# Antibody design against a Mycoplasmatota NUDIX domain-containing protein

Target sequence: MEYLDIYDDERNKTGQTTTRGHITNKNNNLLAVFIVVFNHEGKMLIQKRSPDKFISPGVWDLSAGGAVLSGESSFQGAYREAMEEIGYRLDSTRKKPVFSEYYSTFIVDYYLAQTDWDLSKFKIQKEEVDEIKYCDLSEIETLMQKKLFREHSLNIIRLLFEINQNIKF

Starting antibody Fv, with VH and VL each numbered sequentially: VH: QVQLQQSGAELARPGASVKLSCKASGYTSTTNITQWLKQRPGQGLEWIGAISFKKGKTKFTQKFKDKATLTADKSSTTAYMQLSSLASEDSAVYYCARPETAYLFFGYWGQGTTLTVSS VL: QAVVTQESALTTSPGETVTLTCRSSTGGVTFGIYVNWVQEKPDHLFTGLIGGMSSRSPGVPARFSGSLIGDKAALIITGAQTEDEAIYFCALLLESQLVFGGGTKLTVL

Co-folded model of the target and the binder:
């Protein structure tokens, strides 16, 4: 059973916990992370969710992500999710998200990475991830139009590509 | 074209068990999930649970955790629900449903199986 | 236990816009991707309408759309038609389970 810390709107842990999928009241937030990996051609690594998942099965999503567990920092959650889902070790000297979203019951932190890995170096967790590939923006837009990509704001997807072009690692 | 064909109506006595089936055909779905629902006469829908078609993983609404057992046959694309220790409140129409898209979890529906539990 | 609440009944006329709502007893609906709308017509004919905000079944008319209004999920029927008379259910993902509302009976006069 995985427990999640509850945060107030100032990102302070309240001392209360809950389980995944529970909807909290306002000013009681869960924390989630996305890890977004780009190659040197500027293509985003995307993952296809396992067809056996109960929620959003068989759709493409960002490189990795998940809920931050009770007792973890945001970066510790991001590091764990990247390692578990795609076998990628985030740079632990850069522990800040590139941006965050604040919803009425969720805080979402975005971590960006650049890699020279080809697809064969990633180790996907077969229970969670069906396949991976590198895509440019137009390919992801096409997947979104076909409802084959997890529902994210198109402007967030565009922002991620723009950040990658303007951030040096 | 996706079709979900459910097994025929059942008549059972209290305390018995029944096994309902749901066979999927013609699918181009990217998913392996079959979901089960209950509708009593004049009432709304209750989600019973779901089974991963290939992996056999299950999830249940807590109310049904000890009432329903979900299984699946990989080779025939058929999901099964066994209901045990039947009582009058188990009389209902039972539906199977499958995702049509990533976000439309209840896109494809079976025709329903009527279960009547009578003494 | 979480309860999903819908209007029990609504009446509209052909050509009118009607909004059906769906809320959870435990909190606001914050992500439309976990909302599904289902139509039931006579003789237990169930049709999936909309999943998430915009994932409409291919055979569902464009007059059906999903929305979030305040802390509620909404199904909007723009220009209701007589064949839209039905019972409409929403389902929400709550506590790792899918929970249906009680359904809204829509009458089109």
């Amino acid at each position: 059973m995985e427990y999640l810390d509850i945060y107030d709107d100032e990102r302070n842990k309240t001392g209360q916990t809950t389980t995944r999928g529970h909807i909290t009241n306002k000013n009681n937030n869960l924390l989630a992370v996305f890890i977004v990996v780009f190659n040197h051609e500027g293509k985003m690594l995307i993952q296809k969710r396992s067809p056996d998942k109960f929620i959003s099965p068989g759709v493409w999503d960002l490189s990795a992500g998940g809920a931050v567990l009770s007792g973890e920092s945001s970066f510790q959650g991001a590091y764990r999710e990247a390692m578990e889902e795609i076998g990628y070790r985030l740079d632990s000297t850069r522990k800040k998200p590139v941006f965050s979203e604040y919803y009425s019951t969720f805080i979402v932190d975005y971590y960006l990475a650049q890699t020279d890995w080809d697809l064969s170096k990633f180790k996907i967790q077969k229970e969670e991830v069906d396949e991976i590939k590198y895509c440019d923006l137009s390919e992801i837009e096409t997947l979104m139009q076909k409802k084959l990509f997890r529902e994210h704001s198109l402007n967030i997807i565009r922002l991620l590509f723009e950040i990658n072009q303007n951030i040096k690692f | 074209q996706v079709q979900l064909q459910q097994s025929g109506a059942e008549l059972a006595r209290p305390g018995a068990s029944v096994k309902l089936s749901c066979k999927a055909s013609g699918y181009t779905s990217t998913t392996n999930i079959t979901q089960w629902l209950k509708q009593r006469p004049g009432q709304g829908l209750e989600w019973i649970g779901a089974i991963s078609f290939k992996k056999g993983k299950t999830k249940f609404t807590q109310k049904f955790k000890d009432k329903a057992t979900l299984t699946a046959d990989k080779s025939s694309t058929t999901a099964y629900m066994q209901l045990s220790s039947l009582a009058s409140e188990d009389s209902a129409v039972y539906y199977c449903a499958r995702p049509e898209t990533a976000y439309l979890f209840f896109g494809y529906w079976g025709q329903g199986t009527t279960l009547t539990v009578s003494s | 236990q979480a309860v999903v609440t819908q209007e029990s009944a609504l009446t509209t006329s052909p050509g009118e816009t009607v909004t059906l709502t769906c809320r959870s007893s435990t909190g606001g609906v914050t992500f439309g991707i976990y909302v599904n709308w289902v139509q039931e017509k006579p003789d237990h004919l169930f049709t999936g309408l909309i999943g998430g905000m915009s994932s409409r079944s291919p055979g569902v008319p464009a007059r059906f759309s999903g929305s979030l209004i305040g802390d509620k999920a909404a199904l909007i029927i723009t220009g209701a038609q007589t064949e839209d008379e039905a019972i409409y259910f929403c389902a929400l993902l709550l506590e790792s389970q899918l929970v249906f509302g009680g359904g809204t009976k829509l009458t089109v006069l």

All structures and binding outcomes here are computed predictions, with no experiment behind them.

## Step 1: VL E95D

How does predicted affinity change with VL E95D? It holds about steady.

The starting design has no reliably modelled position on the target. This replacement in CDR-L3 keeps the negative charge and shortens the side chain by one carbon. The aspartate only grazes target G21 and H22, apparently too little to anchor the antibody. The starting design remains the running best.

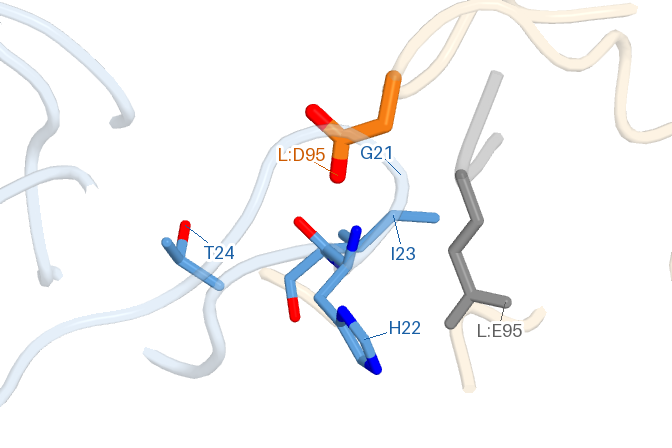
VL E95D near target G21, H22, I23 and T24, with the old side chain in gray, the new one in orange and target residues in blue. Only one of the repeated predictions is pictured each time, with dashes for its possible hydrogen bonds; the discussion ignores those that don't recur across predictions.

## Step 2: VH S52A + VL L94Q

Is the binder with VH S52A + VL L94Q predicted to be weaker or stronger? Neither.

Alanine removes a hydroxyl from CDR-H2, while glutamine puts a polar amide in place of a hydrophobic side chain in CDR-L3. The antibody's placement is uncertain both before and after, so there are no dependable contacts to compare. Neither replacement is carried forward.

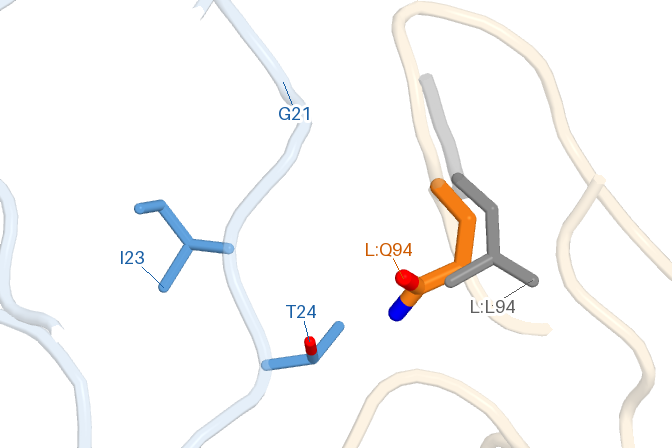
VL L94Q with target G21, I23 and T24.

## Step 3: VH S52A + VH A102G

Would VH S52A + VH A102G make a stronger or a weaker candidate? Stronger, the prediction suggests.

The antibody now settles into a defined position. VH A52 rests against target D52, and VH G102 in CDR-H3 lightly brushes target S56, P57 and V59. Glycine has no side chain and allows more backbone shapes, so it may let the loop fit closely here.

VH S52A brought no gain with its previous partner, which hints that the glycine matters, but neither replacement is tested alone. Both enter the running best.

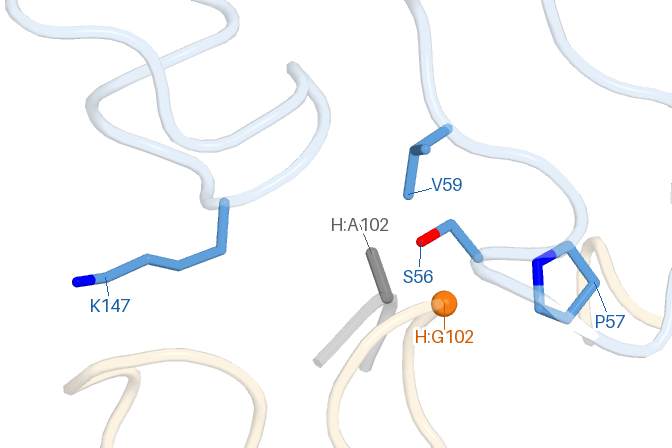
VH A102G with target S56, P57, V59 and K147.

## Step 4: VH A52Y + VL L94N

Would swapping the running best for VH A52Y + VL L94N improve our hit? Yes, a predicted improvement.

VL L94 had no consistent contact with the target, whereas asparagine hydrogen-bonds to the backbone of target G21. A short amide suits a loop with exposed backbone. In CDR-H2, tyrosine lies against target D52, as alanine did.

The antibody also shifts. VH W47 and VH F105 meet target F54, and VL F31 meets target F106. In exchange, VH N32 loses its backbone hydrogen bond and packing with target P51, and VH I33 leaves target D52. The gain could come from the new hydrogen bond, the aromatic contacts or both. The pair is carried forward.

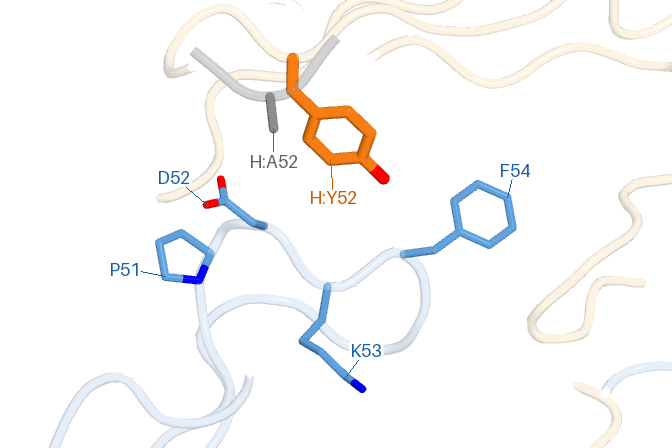
VH A52Y with target P51, D52, K53 and F54.

## Step 5: VL F31M + VL N94I

What happens to predicted affinity with VL F31M + VL N94I? It falls sharply.

In the running best, VL F31 of CDR-L1 nestles among target A32, F34, Y103, F106 and V108, a hydrophobic patch rich in aromatic rings. Methionine is also hydrophobic but lacks a flat, rigid face. Isoleucine at VL 94 has no side-chain group that can hydrogen-bond to target G21.

The variant cannot be placed reliably, and either replacement could be responsible. Both are dropped.

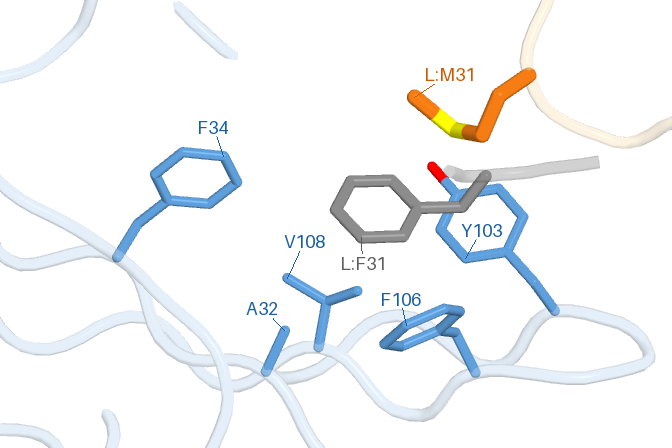
VL F31M, laid onto the earlier design's pose, with target A32, F34, Y103, F106 and V108.

## Step 6: VL G27F + VL L93K + VL E95D

Weaker or stronger in the model: the binder with VL G27F + VL L93K + VL E95D? Weaker.

Locally, each replacement adds something. VL G27 in CDR-L1 only skimmed target T24, while phenylalanine leans on target I23. In CDR-L3, lysine keeps the contact leucine made with target I55, and also meets target F54 and hydrogen-bonds to its backbone. VL D95 forms a salt bridge with target R20, where glutamate simply lay alongside.

Elsewhere, however, VH F105 and VL L98 both lose target F54. Poorer enclosure of that ring may outweigh the new contacts. The running best is unchanged.

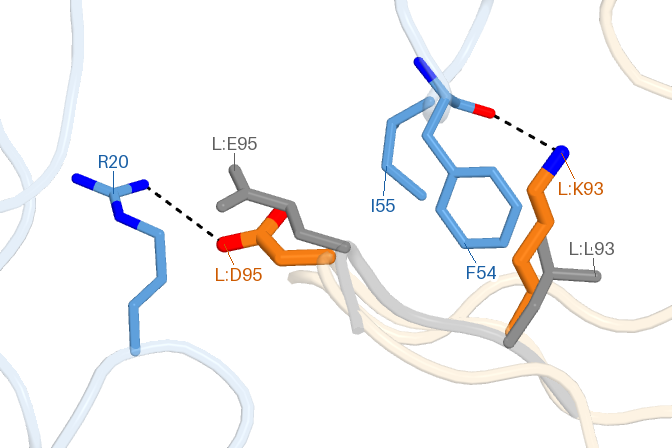
VL E95D and VL L93K with target R20, F54 and I55.

## Step 7: VH F105Y + VL F31M + VL E95Y

Is VH F105Y + VL F31M + VL E95Y expected to be a stronger or a weaker candidate? Much weaker, it seems.

VH F105 in CDR-H3, which sits against target F54, gains a polar hydroxyl. VL F31 again gives up its ring at the hydrophobic patch, and VL E95 loses its negative charge beside target R20. The model no longer finds a dependable binding position.

VL F31M is shared with step 5, making it a suspect, though the other replacements may contribute. None is kept.

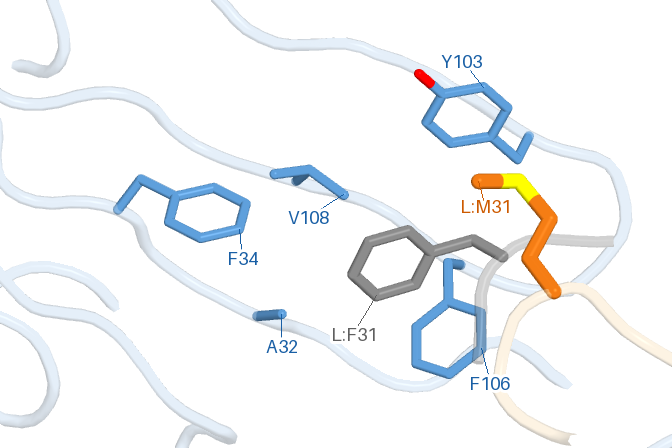
VL F31M with target A32, F34, Y103, F106 and V108.

## Step 8: VH Y103F

Would trading the running best for VH Y103F improve our hit? Yes, it is computed to be an improvement.

In CDR-H3, VH Y103 lay against target V59, K147 and E151 and hydrogen-bonded to the backbone of target F149 and E151. Phenylalanine gives up those bonds, keeps the packing and also reaches target R150.

This lone replacement isolates the effect of removing the hydroxyl. The ring may seat better without it, among the valine and the carbon-rich stems of the charged residues. A buried polar group must also shed water, a cost its hydrogen bonds do not always repay. VH F103 joins the running best.

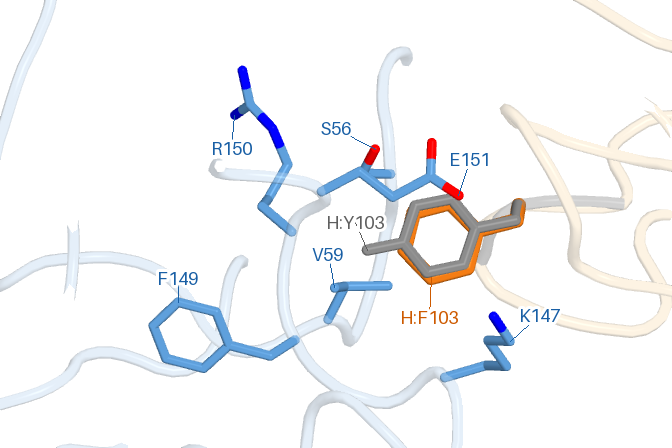
VH Y103F with target S56, V59, K147, F149, R150 and E151.

## Step 9: VH Y52G + VL F31T + VL Q97V

How does predicted affinity respond to VH Y52G + VL F31T + VL Q97V? It drops steeply.

Glycine removes the side chain that touched target D52. Threonine is much smaller and more polar than the VL F31 ring, which lay against target F34, Y103, F106 and V108. VL Q97 in CDR-L3 had only glancing contact with target G21, H22 and F54.

The variant has no well-defined position. Loss of the VL 31 ring is a plausible cause, but the effects cannot be separated. All three replacements are discarded.

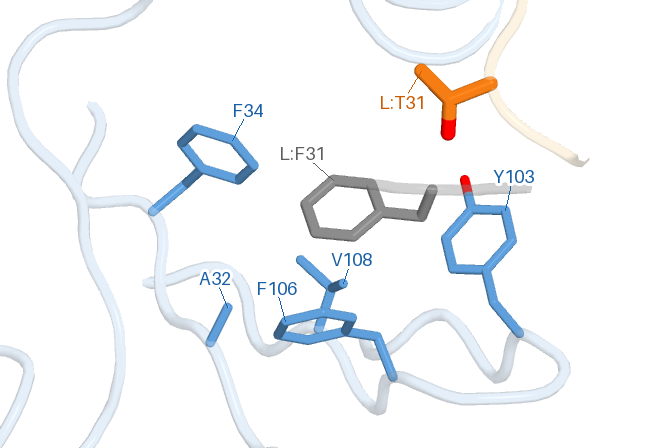
VL F31T, laid onto the earlier design's pose, with target A32, F34, Y103, F106 and V108.

## Step 10: VH L104Y + VL F31T

Does VH L104Y + VL F31T make the modelled binding weaker or stronger? Far weaker.

VL T31 retains only a faint contact with target Y103, leaving the hydrophobic patch largely unfilled. In CDR-H3, VH L104 made no lasting contact, and tyrosine merely brushes target K147. VL T30 gains packing and a hydrogen bond with target T105. VL S55 bonds to target E151, while VL S54 loses its bond to target K147.

These polar contacts do not appear to make up for the ring. Every variant lacking VL F31 has fared much worse, although each also carries other replacements. The running best stands.

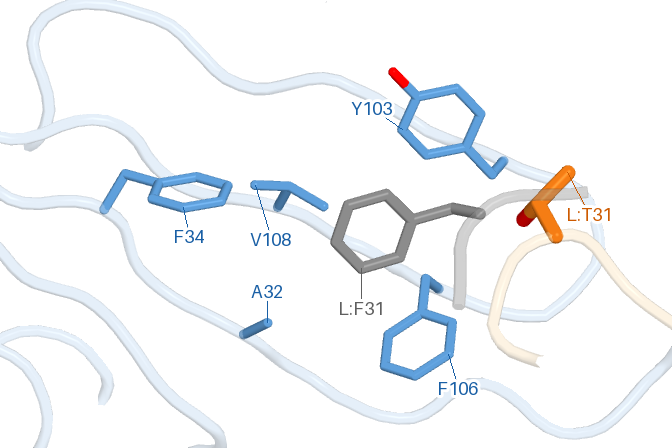
VL F31T with target A32, F34, Y103, F106 and V108.

## Step 11: VH T30N

Would VH T30N give a stronger or a weaker candidate? Neither; the two are predicted to be about equivalent.

This CDR-H1 position sits at the rim of the interface. Threonine grazes target P51, and asparagine grazes target K48 as well. Exchanging small polar residues where contact is so light probably changes little. The replacement is not adopted in this step.

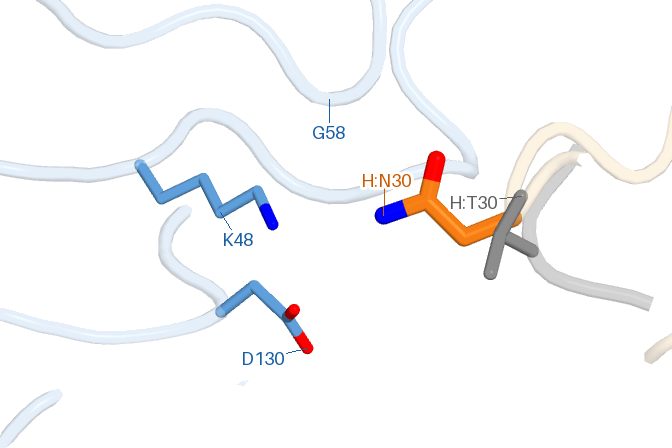
VH T30N with target K48, G58 and D130.

## Step 12: VH G102V + VL L93V

Would moving from the running best to VH G102V + VL L93V improve our hit? No, a large predicted setback.

VH G102 lay close to target S56, P57 and V59. Valine adds branched bulk and restricts the backbone, which could spoil that fit. At VL 93, valine is shorter than leucine and may fall short of target I55.

The antibody loses its defined placement. This agrees with the hint from step 3 that VH 102 favors glycine, without proving it. Neither replacement is kept.

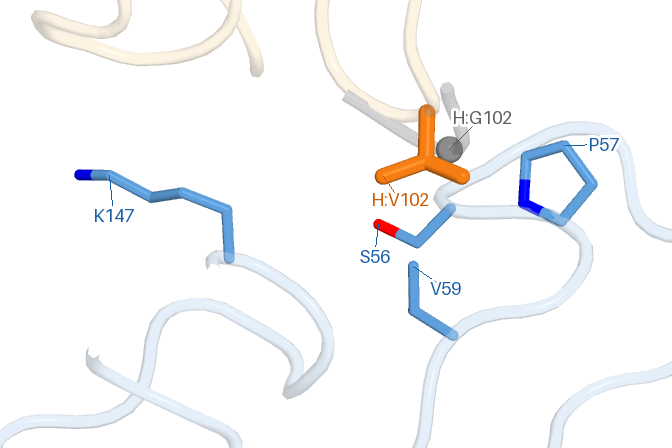
VH G102V with target S56, P57, V59 and K147.

## Step 13: VH K54H + VH F103S + VL E95L

What is the change in predicted affinity with VH K54H + VH F103S + VL E95L? It falls a long way.

Serine removes the ring that lay against target V59, K147, R150 and E151. Leucine cannot form the salt bridge that VL E95 makes with target R20 in the running best. VH K54 in CDR-H2 only just reached target D52, though histidine would also weaken any charge attraction there.

No trustworthy placement remains. The lost ring and salt bridge are both plausible causes, and the running best is retained.

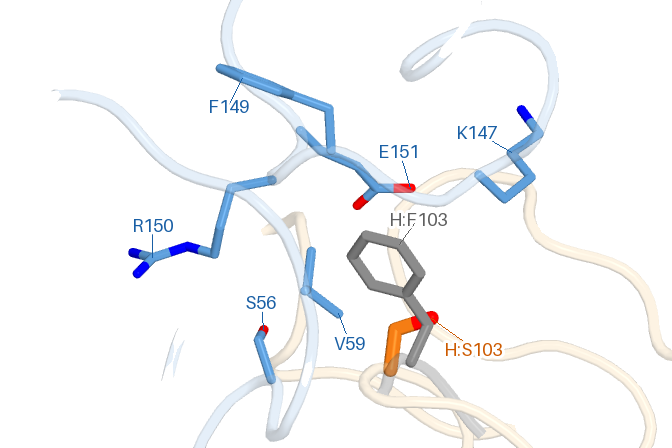
VH F103S, laid onto the earlier design's pose, with target S56, V59, K147, F149, R150 and E151.

## Step 14: VH F105P

Weaker or stronger, by prediction: the binder with VH F105P? Much weaker.

VH F105 rested against target F54, whereas proline makes no consistent target contact. VH F103 picks up target F149 and VL S55 bonds to target E151, but VL S54 loses its bond to target K147.

Here a single replacement accounts for the decline. The lost aromatic contact is a likely reason, and proline's constrained backbone may also distort CDR-H3. VH F105 stays.

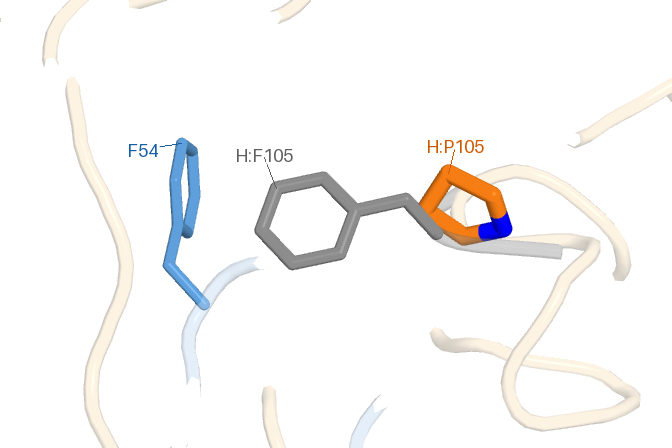
VH F105P with target F54.

## Step 15: VH T30N + VH Y52A + VL L93Q

Would VH T30N + VH Y52A + VL L93Q be a stronger or a weaker candidate? Stronger, according to the model.

VL Q93 keeps leucine's contact with target I55 and adds a hydrogen bond to the backbone of target F54. VH A52 touches target D52, as tyrosine did. VH N30 remains peripheral, skimming target K48, P57 and G58 as well as P51.

VH N32 regains the backbone hydrogen bond with target P51 that was lost in step 4, and VH I33 meets target D52 and F54. The smaller alanine may let CDR-H1 move back in. VH W47 and VL L98 leave target F54, but VH F105 stays against it, unlike in step 6, where VL K93 made a similar hydrogen bond.

VH T30N was neutral alone, which points toward the other replacements without separating them. All three are carried forward.

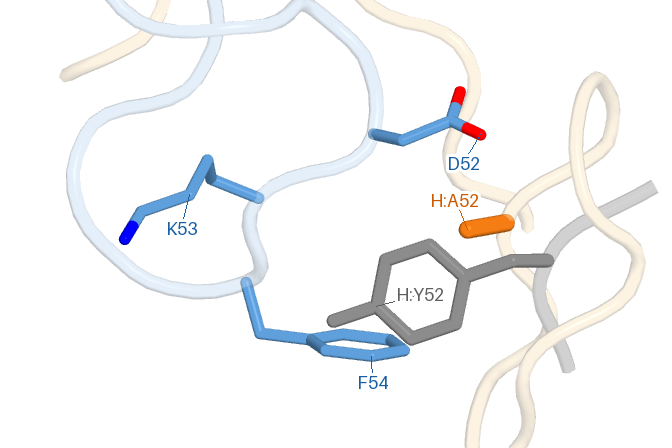
VH Y52A with target D52, K53 and F54.

## The final design

The design from step 15 is the best overall, with a confidently modelled interface and far better predicted binding than the start. It carries VH T30N + VH S52A + VH A102G + VH Y103F + VL L93Q + VL L94N.

Final sequence: VH: QVQLQQSGAELARPGASVKLSCKASGYTSNTNITQWLKQRPGQGLEWIGAIAFKKGKTKFTQKFKDKATLTADKSSTTAYMQLSSLASEDSAVYYCARPETGFLFFGYWGQGTTLTVSS VL: QAVVTQESALTTSPGETVTLTCRSSTGGVTFGIYVNWVQEKPDHLFTGLIGGMSSRSPGVPARFSGSLIGDKAALIITGAQTEDEAIYFCALQNESQLVFGGGTKLTVL

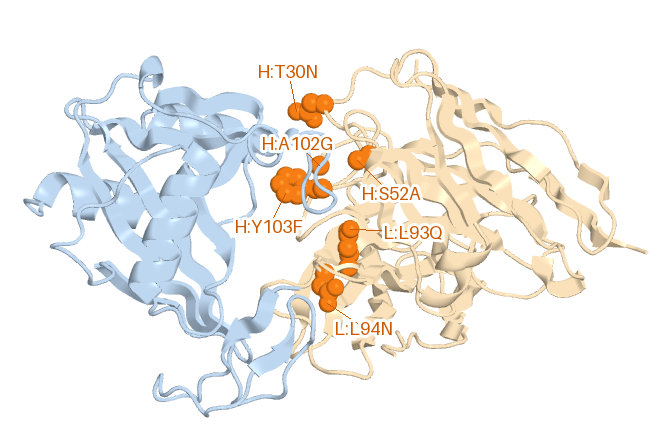
The whole final complex, with the target in pale blue, the binder in pale orange and side chains that differ from the start as orange spheres.

## What this target wants from a binder

The predictions favor phenylalanine at three anchoring positions. VL F31 covers target Y103 and the strand residues F106 and V108. VH F103 sits against target V59, K147, F149, R150 and E151, where it outperforms tyrosine. VH F105 meets target F54 and P57, with VH I33, A50 and K59 also surrounding target F54.

Small residues appear to suit the approach to the target's P51–P57 loop. Glycine is favored at VH 102. Alanine at VH 52 is compatible with VH N32 bonding to target P51 and D52, although tyrosine is also tolerated.

Amides suit the exposed loop backbone, with VL Q93 bonding to target F54 and VL N94 to target G21. Charged and polar partners complete the modelled interface: VL E95 beside target R20, VH K55 in a salt bridge with target E127, and VL Y34 and S54 bonding to target R150 and K147, respectively.

The predictions disfavor proline at VH 105 and, less certainly because other replacements came with them, smaller or non-aromatic residues at VL 31 or VH 103 and bulk at VH 102. They favor adding polar contacts only where the aromatic anchors stay seated.